Q: The target is zebrafish 8-oxo-dGDP phosphatase NUDT18: MDSQSSILEENLEKILRGEGLEFDSVAEQVDPVTLRKNVCYIVGAVIFNSKEEVLMVQEAKRECYGRWYLPAGRMEECESILEALQREVREEAGIDCQPITLLLVQEQGPRWVRFIFLAEETGGSLKTTAEADDESLQAHWWDRKSPLPLRAHDILSLIDAGLKYRRNPWFPVTQPVDFPCHVVCQRLFLTFISSRADADDRLWLLMSNNNTSHHPRLPIVVSFRTYISKAVSKLIEDCMPSSYISVHIRGILGVQHNGRIPGKTDGICFNTLVLLENTEEGAEIGSPPSLETDCYRWQEVTNQGLKAKIIERIKDGSVLPFQSL

The starting minibinder is: SEKVMITIIVEGSPEEIREFLKRVGEIAKGLPLRVVVFQEGNNVLIEIRGDPEEVKKLAEEILRIARELGLKVEVEIEVEK

This is the structural model for those sequences.
Amino acid sequence: MDSQSSILEENLEKILRGEGLEFDSVAEQVDPVTLRKNVCYIVGAVIFNSKEEVLMVQEAKRECYGRWYLPAGRMEECESILEALQREVREEAGIDCQPITLLLVQEQGPRWVRFIFLAEETGGSLKTTAEADDESLQAHWWDRKSPLPLRAHDILSLIDAGLKYRRNPWFPVTQPVDFPCHVVCQRLFLTFISSRADADDRLWLLMSNNNTSHHPRLPIVVSFRTYISKAVSKLIEDCMPSSYISVHIRGILGVQHNGRIPGKTDGICFNTLVLLENTEEGAEIGSPPSLETDCYRWQEVTNQGLKAKIIERIKDGSVLPFQSL
Amino acid sequence: SEKVMITIIVEGSPEEIREFLKRVGEIAKGLPLRVVVFQEGNNVLIEIRGDPEEVKKLAEEILRIARELGLKVEVEIEVEK
Repeated sequence: MDSQSSILEENLEKILRGEGLEFDSVAEQVDPVTLRKNVCYIVGAVIFNSKEEVLMVQEAKRECYGRWYLPAGRMEECESILEALQREVREEAGIDCQPITLLLVQEQGPRWVRFIFLAEETGGSLKTTAEADDESLQAHWWDRKSPLPLRAHDILSLIDAGLKYRRNPWFPVTQPVDFPCHVVCQRLFLTFISSRADADDRLWLLMSNNNTSHHPRLPIVVSFRTYISKAVSKLIEDCMPSSYISVHIRGILGVQHNGRIPGKTDGICFNTLVLLENTEEGAEIGSPPSLETDCYRWQEVTNQGLKAKIIERIKDGSVLPFQSL
Repeated sequence: SEKVMITIIVEGSPEEIREFLKRVGEIAKGLPLRVVVFQEGNNVLIEIRGDPEEVKKLAEEILRIARELGLKVEVEIEVEK
């Protein structure tokens, strides 16, 4: 009992630090995803020079020929997310880079995910028009003020986020970690906070009852056809009979991926921070939603230091943003 | 009997979304329906499940609130067995 609690707390701390955990099995009837067959992962970079100008590439593709965008492209087989970022920036802009942090993860279900990074220049030379190829025509530093014909304006908010983060970070550095995963899924930091005016908050986590393990584990939900963030809906519908539940997707604590074996390790596990609210009339005040299942249970977090860290992340929103498009 | 699911997707400013969710919570309380509200920044997705007449009634009220607040709205309907 105490040793199981200590293992759980250690694992929670690892996730909060962005270190990740060995990926456990999911339902055996779920086939692995395959990069470039049924999933597409995009990387993009926000890179500033010392004048706070942003690295831009001029598109070579027919549909957007001559228009400007961030360095970005599809991940290829057998590479990590970070390797894909460095390769795309080098190919499109001629620049070597070091990733600093993810700024945003965007998704349209399990088939399409885009990773936007803040990164810094570490070498190379801007691609010139003499070096134009199928990847790009050239690269320039843009002052963010001069007229520039953009491929799309979606990047303006990404550039702003990168600048703000560089000046005053509002969530811990978060980078993908090297752990294999065969499906697109979320490991849920699914929380409920009980607040009282005359006492400290109480924090509950939803835990999985796994007969093959000697210690409690966080739930994993697999994404099939809908937005990745909504995969928690199936768990809620199956297990929580309350007539009204509000689900707040706070963001991502970490990203786990290892693409070394095509068709076997092309998946991604997002460690997702989720807050539930239970506003059903007649519900016991301060209690988490009732469960109708043997698969899960509510576990109170009684370690005061760990509780404080988790509540702070929830209330301050100090997590990597996760955006469904 | 057959059930239906309506999905309502709204987008607005933080203040508009806060007021929207407050009013939705007030009108959804105690109804013989299953309601799950997903919030992700300024985007809200509401899934309503139950008997067609009750689902339609609640959905119409939610859409009225969204219109009053000037929110962008999408609606999808599915029949469940």

A: All structures and binding effects here are model predictions, not experimental findings.

Q: What does L21F, in the binder's first helix, do?

A: Predicted affinity stays about the same. Leu21 only grazes the target's Tyr244, whereas the larger Phe21 rests against target Ser246 and His248. Other contacts come and go with no net benefit, so the starting design remains the parent.

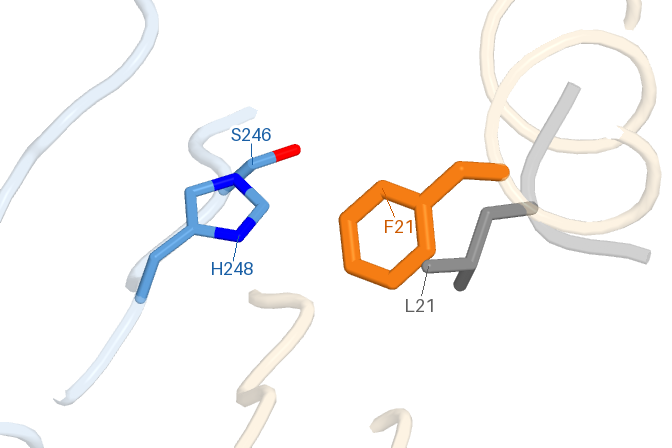
L21F is shown with the old side chain in gray, the new one in orange, and target Ser246 and His248 in blue. These views use one predicted model apiece and draw its polar contacts as dashes; the text counts only contacts that most of the models share.

Q: And V35F+Q39F, both on the second strand?

A: Computed binding goes down sharply. In the parent, Val35 makes backbone hydrogen bonds with target Ser243 and Ile245, and Gln39 with target Val247 and Ile249, pairing the two proteins strand to strand. The variant has no reliably predicted binding pose. Two bulky rings may disrupt the pairing, though neither can be blamed alone. Both mutations are dropped.

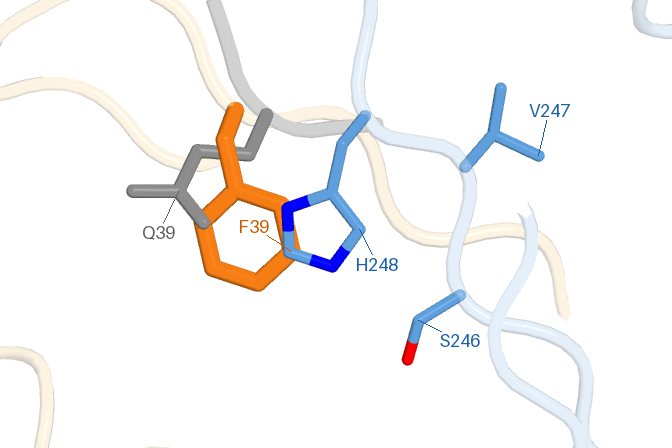
Q39F is shown with target Ser246, Val247 and His248.

Q: How about V24L+R34N, in the first helix and second strand?

A: Predicted affinity increases greatly, and this becomes the parent. Val24 hardly reaches the target's Tyr244, while the longer leucine packs against it. Binder Arg34 hydrogen-bonds to the backbone of target Met240 and Ser242; Asn34 keeps the first bond, adds one to target Ser243 and touches Glu237. The binder also gains a salt bridge from Lys3 to Glu237 and a backbone bond from Leu33 to Ser243, although its Gln39 loses contacts. A closer fit at this end of the strand may explain the gain, but the two mutations' shares are unknown.

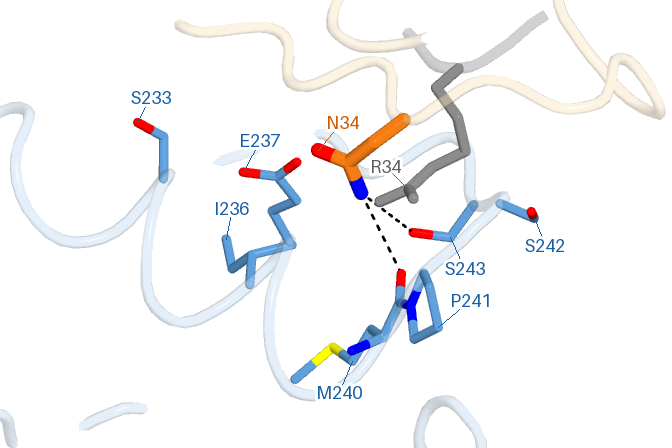
R34N is shown with target Ser233, Ile236, Glu237 and Met240 through Ser243.

Q: What happens with F38M+Q39F, on the second strand?

A: The pair is computed to be strongly unfavorable, so the parent stays. Met38 keeps most of Phe38's target neighbors but loses Lys230. Phe39 actually engages the target strand more than the parent's glutamine does, through backbone bonds and packing against Val247 and His248. However, the binder shifts, and its Lys3, Leu24 and Leu33 lose their recent contacts, which may outweigh the local gains.

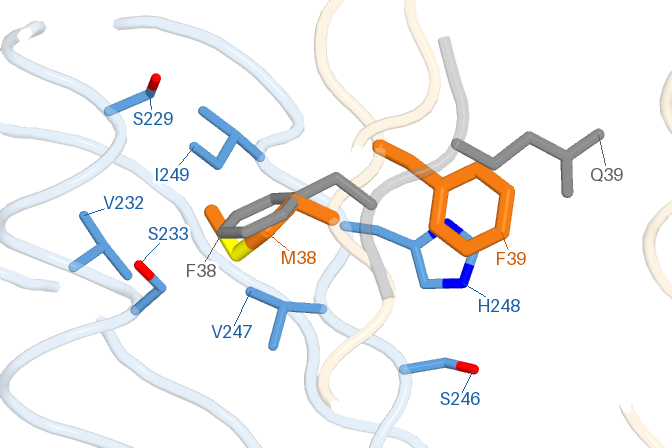
F38M+Q39F is shown with target Ser229, Val232, Ser233 and Ser246 through Ile249.

Q: What about A28M+P32T, in the first helix and the loop after it?

A: Predicted affinity is much lower, and neither mutation is kept. The local contacts do not explain it: Met28 lies against target Tyr244 as alanine does, and Thr32, like proline, only brushes target Ser242. Elsewhere, binder Leu33 and Asn34 lose their bonds to target Ser243, and the Lys3 salt bridge goes. One possibility is that the rigid proline helps hold the loop in place.

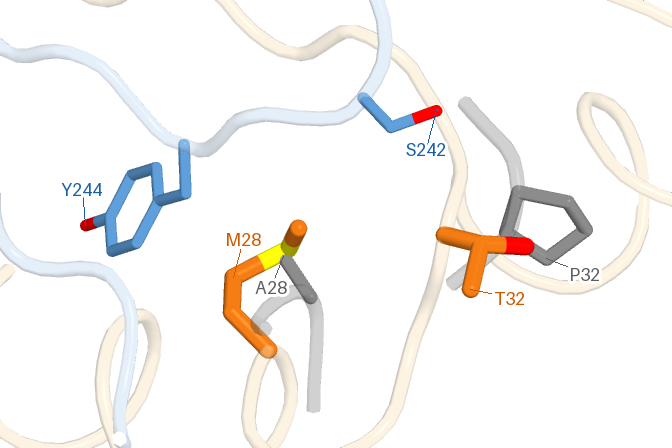
A28M+P32T is shown with target Ser242 and Tyr244.

Q: How does V36L+F38L, on the second strand, fare?

A: By the model, it is less likely to bind, and the parent is retained. Leu36 trades target Ile236 and Val247 for Glu237 and Ile245, while Leu38 gives up target Lys230 and Val247 and picks up Ser229. The binder shifts, again losing contacts from its Lys3, Leu24 and Leu33. Both side chains remain hydrophobic, which suggests that shape matters where the target's helix and strand meet.

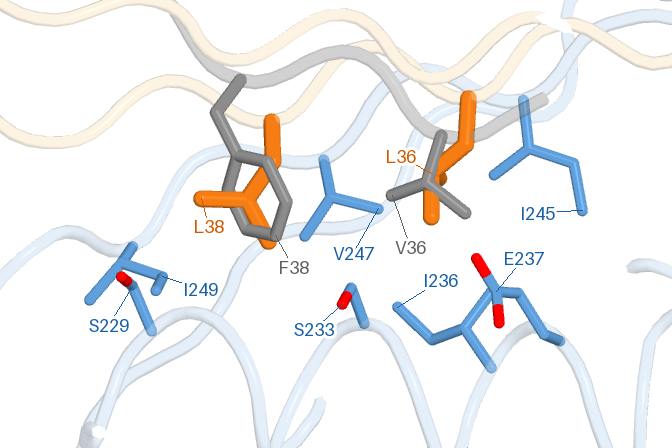
V36L+F38L is shown with target Ser229, Ser233, Ile236, Glu237, Ile245, Val247 and Ile249.

Q: And M5R+F38I, on the first and second strands?

A: Computed binding goes up, making this the new parent. Met5 has no lasting target contact, but Arg5 forms a salt bridge with the target's Glu237, while the one from binder Lys3 disappears. Ile38 keeps all of phenylalanine's target partners except Val232, and its branched side chain suits a strand. Binder Gln39 regains a backbone bond to target Val247, though Leu24 and Leu33 loosen their hold. Either mutation, or both, could be responsible.

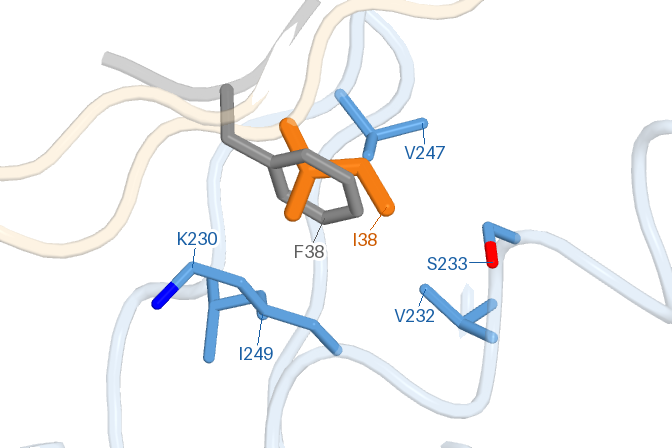
F38I is shown with target Lys230, Val232, Ser233, Val247 and Ile249.

Q: What comes of L24I+L45Y, in the first helix and third strand?

A: Predicted affinity is essentially unchanged, so the parent stands. Leucine and isoleucine at 24 both merely skim the target's Tyr244, and Tyr45 leans on target Lys230 just as Leu45 does. Neither finds a new partner.

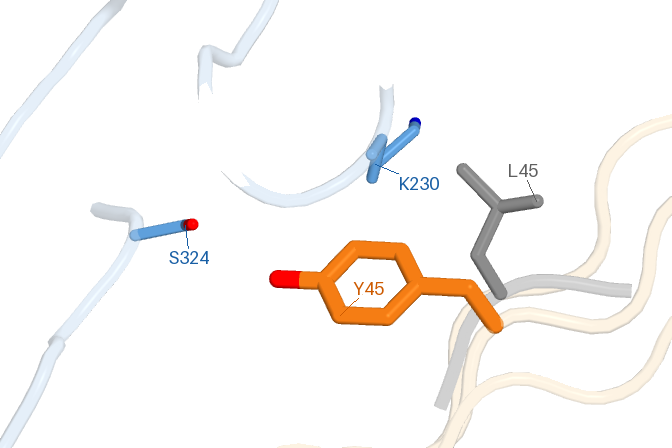
L45Y is shown with target Lys230 and Ser324.

Q: What does V37Q+L45A do, on the second and third strands?

A: Predicted affinity decreases, and the variant is set aside. Gln37 keeps the backbone bonds to target Ile245 and Val247 and adds hydrogen bonds to Tyr244 and Ser246, but loses valine's packing against that tyrosine. Ala45 still touches target Lys230, with less side chain to offer. The new polar bonds may not repay the loss of nonpolar surface.

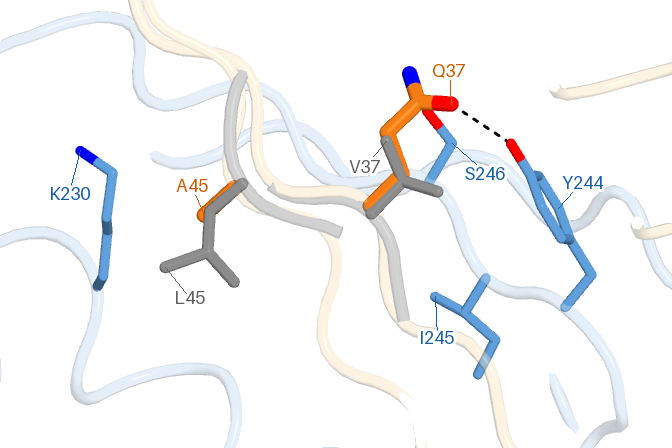
V37Q+L45A is shown with target Lys230, Tyr244, Ile245 and Ser246.

Q: And A28K+V35I, in the first helix and second strand?

A: This is computed to be unfavorable and is not carried forward. Ile35 preserves valine's backbone bonds and its contact with target Tyr244. Ala28 also sits against that tyrosine, whereas Lys28 has no stable partner. That loss may be the cost, although the extra bulk at 35 could also contribute.

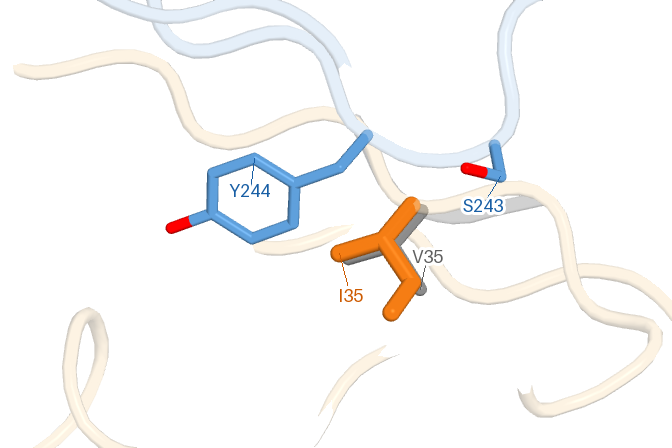
V35I is shown with target Ser243 and Tyr244.

Q: How about N34W+L45F, on the second and third strands?

A: Predicted affinity is slightly higher, and the variant becomes the parent. By now Asn34 only skirts the target loop from Pro241 to Ser243, while Trp34 lies against target Glu237. Phe45 keeps leucine's contact with target Lys230 and also reaches Tyr227 and Ser324, and binder Thr7 gains a hydrogen bond to that lysine. The broad rings plausibly help by covering more surface.

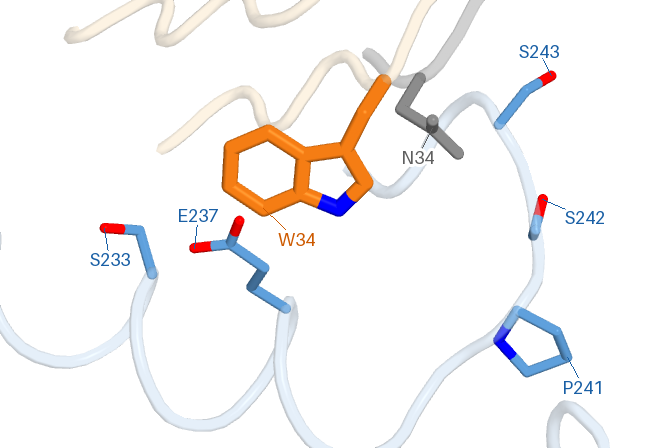
N34W is shown with target Ser233, Glu237, Pro241, Ser242 and Ser243.

Q: What about T7Q, on the first strand?

A: Computed binding holds about level, so Thr7 stays. Threonine and glutamine each touch the target's Lys230 and hydrogen-bond to it, so either polar side chain seems to serve.

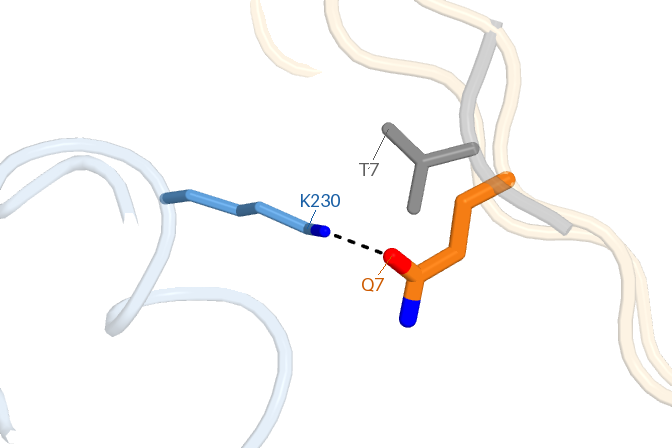
T7Q is shown with target Lys230.

Q: What happens with E40L+F45S, on the second and third strands?

A: The model finds it about as likely to bind as the parent, which is kept. Leu40 retains packing against target Ile249, Phe322 and Gln323. It gives up glutamate's hydrogen bonds to target Ser229 and Ser324, but also removes a negative charge near target Glu107. Of phenylalanine's target partners, Ser45 keeps only Lys230. Relief of repulsion may offset the lost contacts.

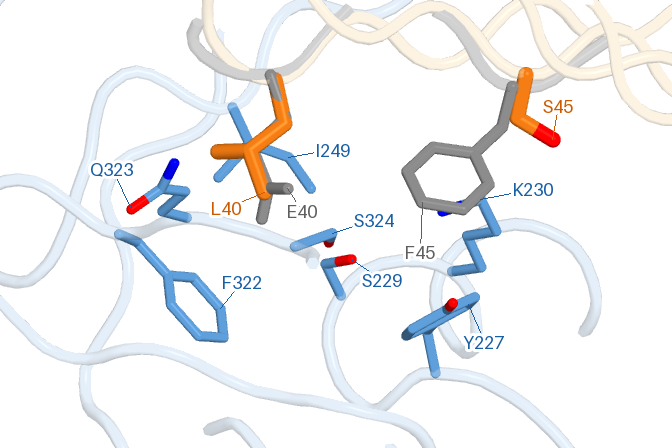
E40L+F45S is shown with target Tyr227, Ser229, Lys230, Ile249 and Phe322 through Ser324.

Q: And A28M+G30Q, in the first helix and the following loop?

A: There is little change in predicted affinity, and the parent stays. Met28 maintains alanine's contact with target Tyr244. Gly30 scarcely meets target Ser243, and Gln30 makes no consistent contact. Methionine thus seems tolerable at 28, hinting that the drop with A28M+P32T involves the proline's removal or the different parent.

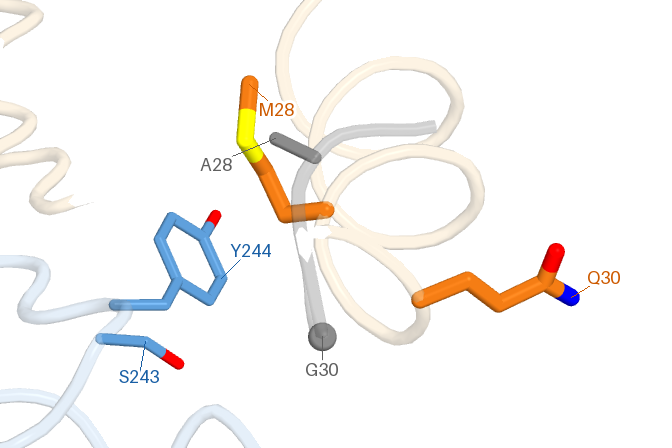
A28M+G30Q is shown with target Ser243 and Tyr244.

Q: Which design comes out best overall?

A: The one carrying M5R+V24L+R34W+F38I+L45F, whose predicted affinity is far higher than the starting design's: SEKVRITIIVEGSPEEIREFLKRLGEIAKGLPLWVVVIQEGNNVFIEIRGDPEEVKKLAEEILRIARELGLKVEVEIEVEK

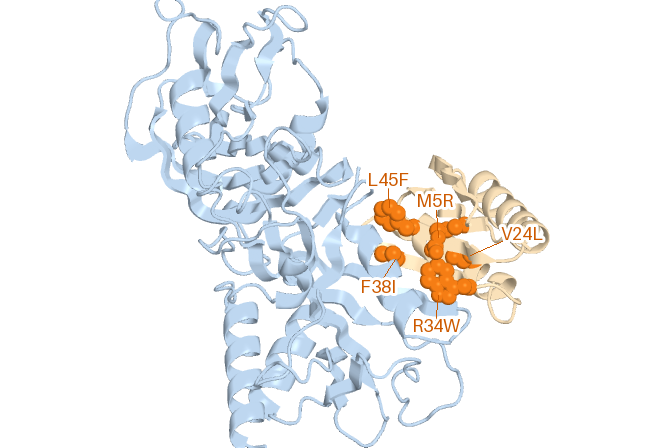
The final complex is shown with the target in pale blue, the binder in pale orange, and side chains that differ from the start as orange spheres.

Q: So what does this target want from a binder?

A: The predictions favor a strand that pairs with target Ser243 through Ile249, using the backbones of binder Val35, Val37 and Gln39. Compact nonpolar side chains at binder positions 28, 35 and 37 surround the target's Tyr244, while the branched Val36 and Ile38 face the target's helix.

Along that helix, the favored design meets target Glu237 with positive Arg5 and Arg49 and aromatic Trp34, and target Lys230 with polar Thr7 and aromatic Phe45. Binder positions 7, 40 and 45 appear to accept alternatives.

The predictions argue against the variants with phenylalanine at 39, leucines at 36 and 38, glutamine at 37, lysine at 28 or threonine in place of Pro32. All of these come from paired mutations, so the warnings apply most firmly to the combinations.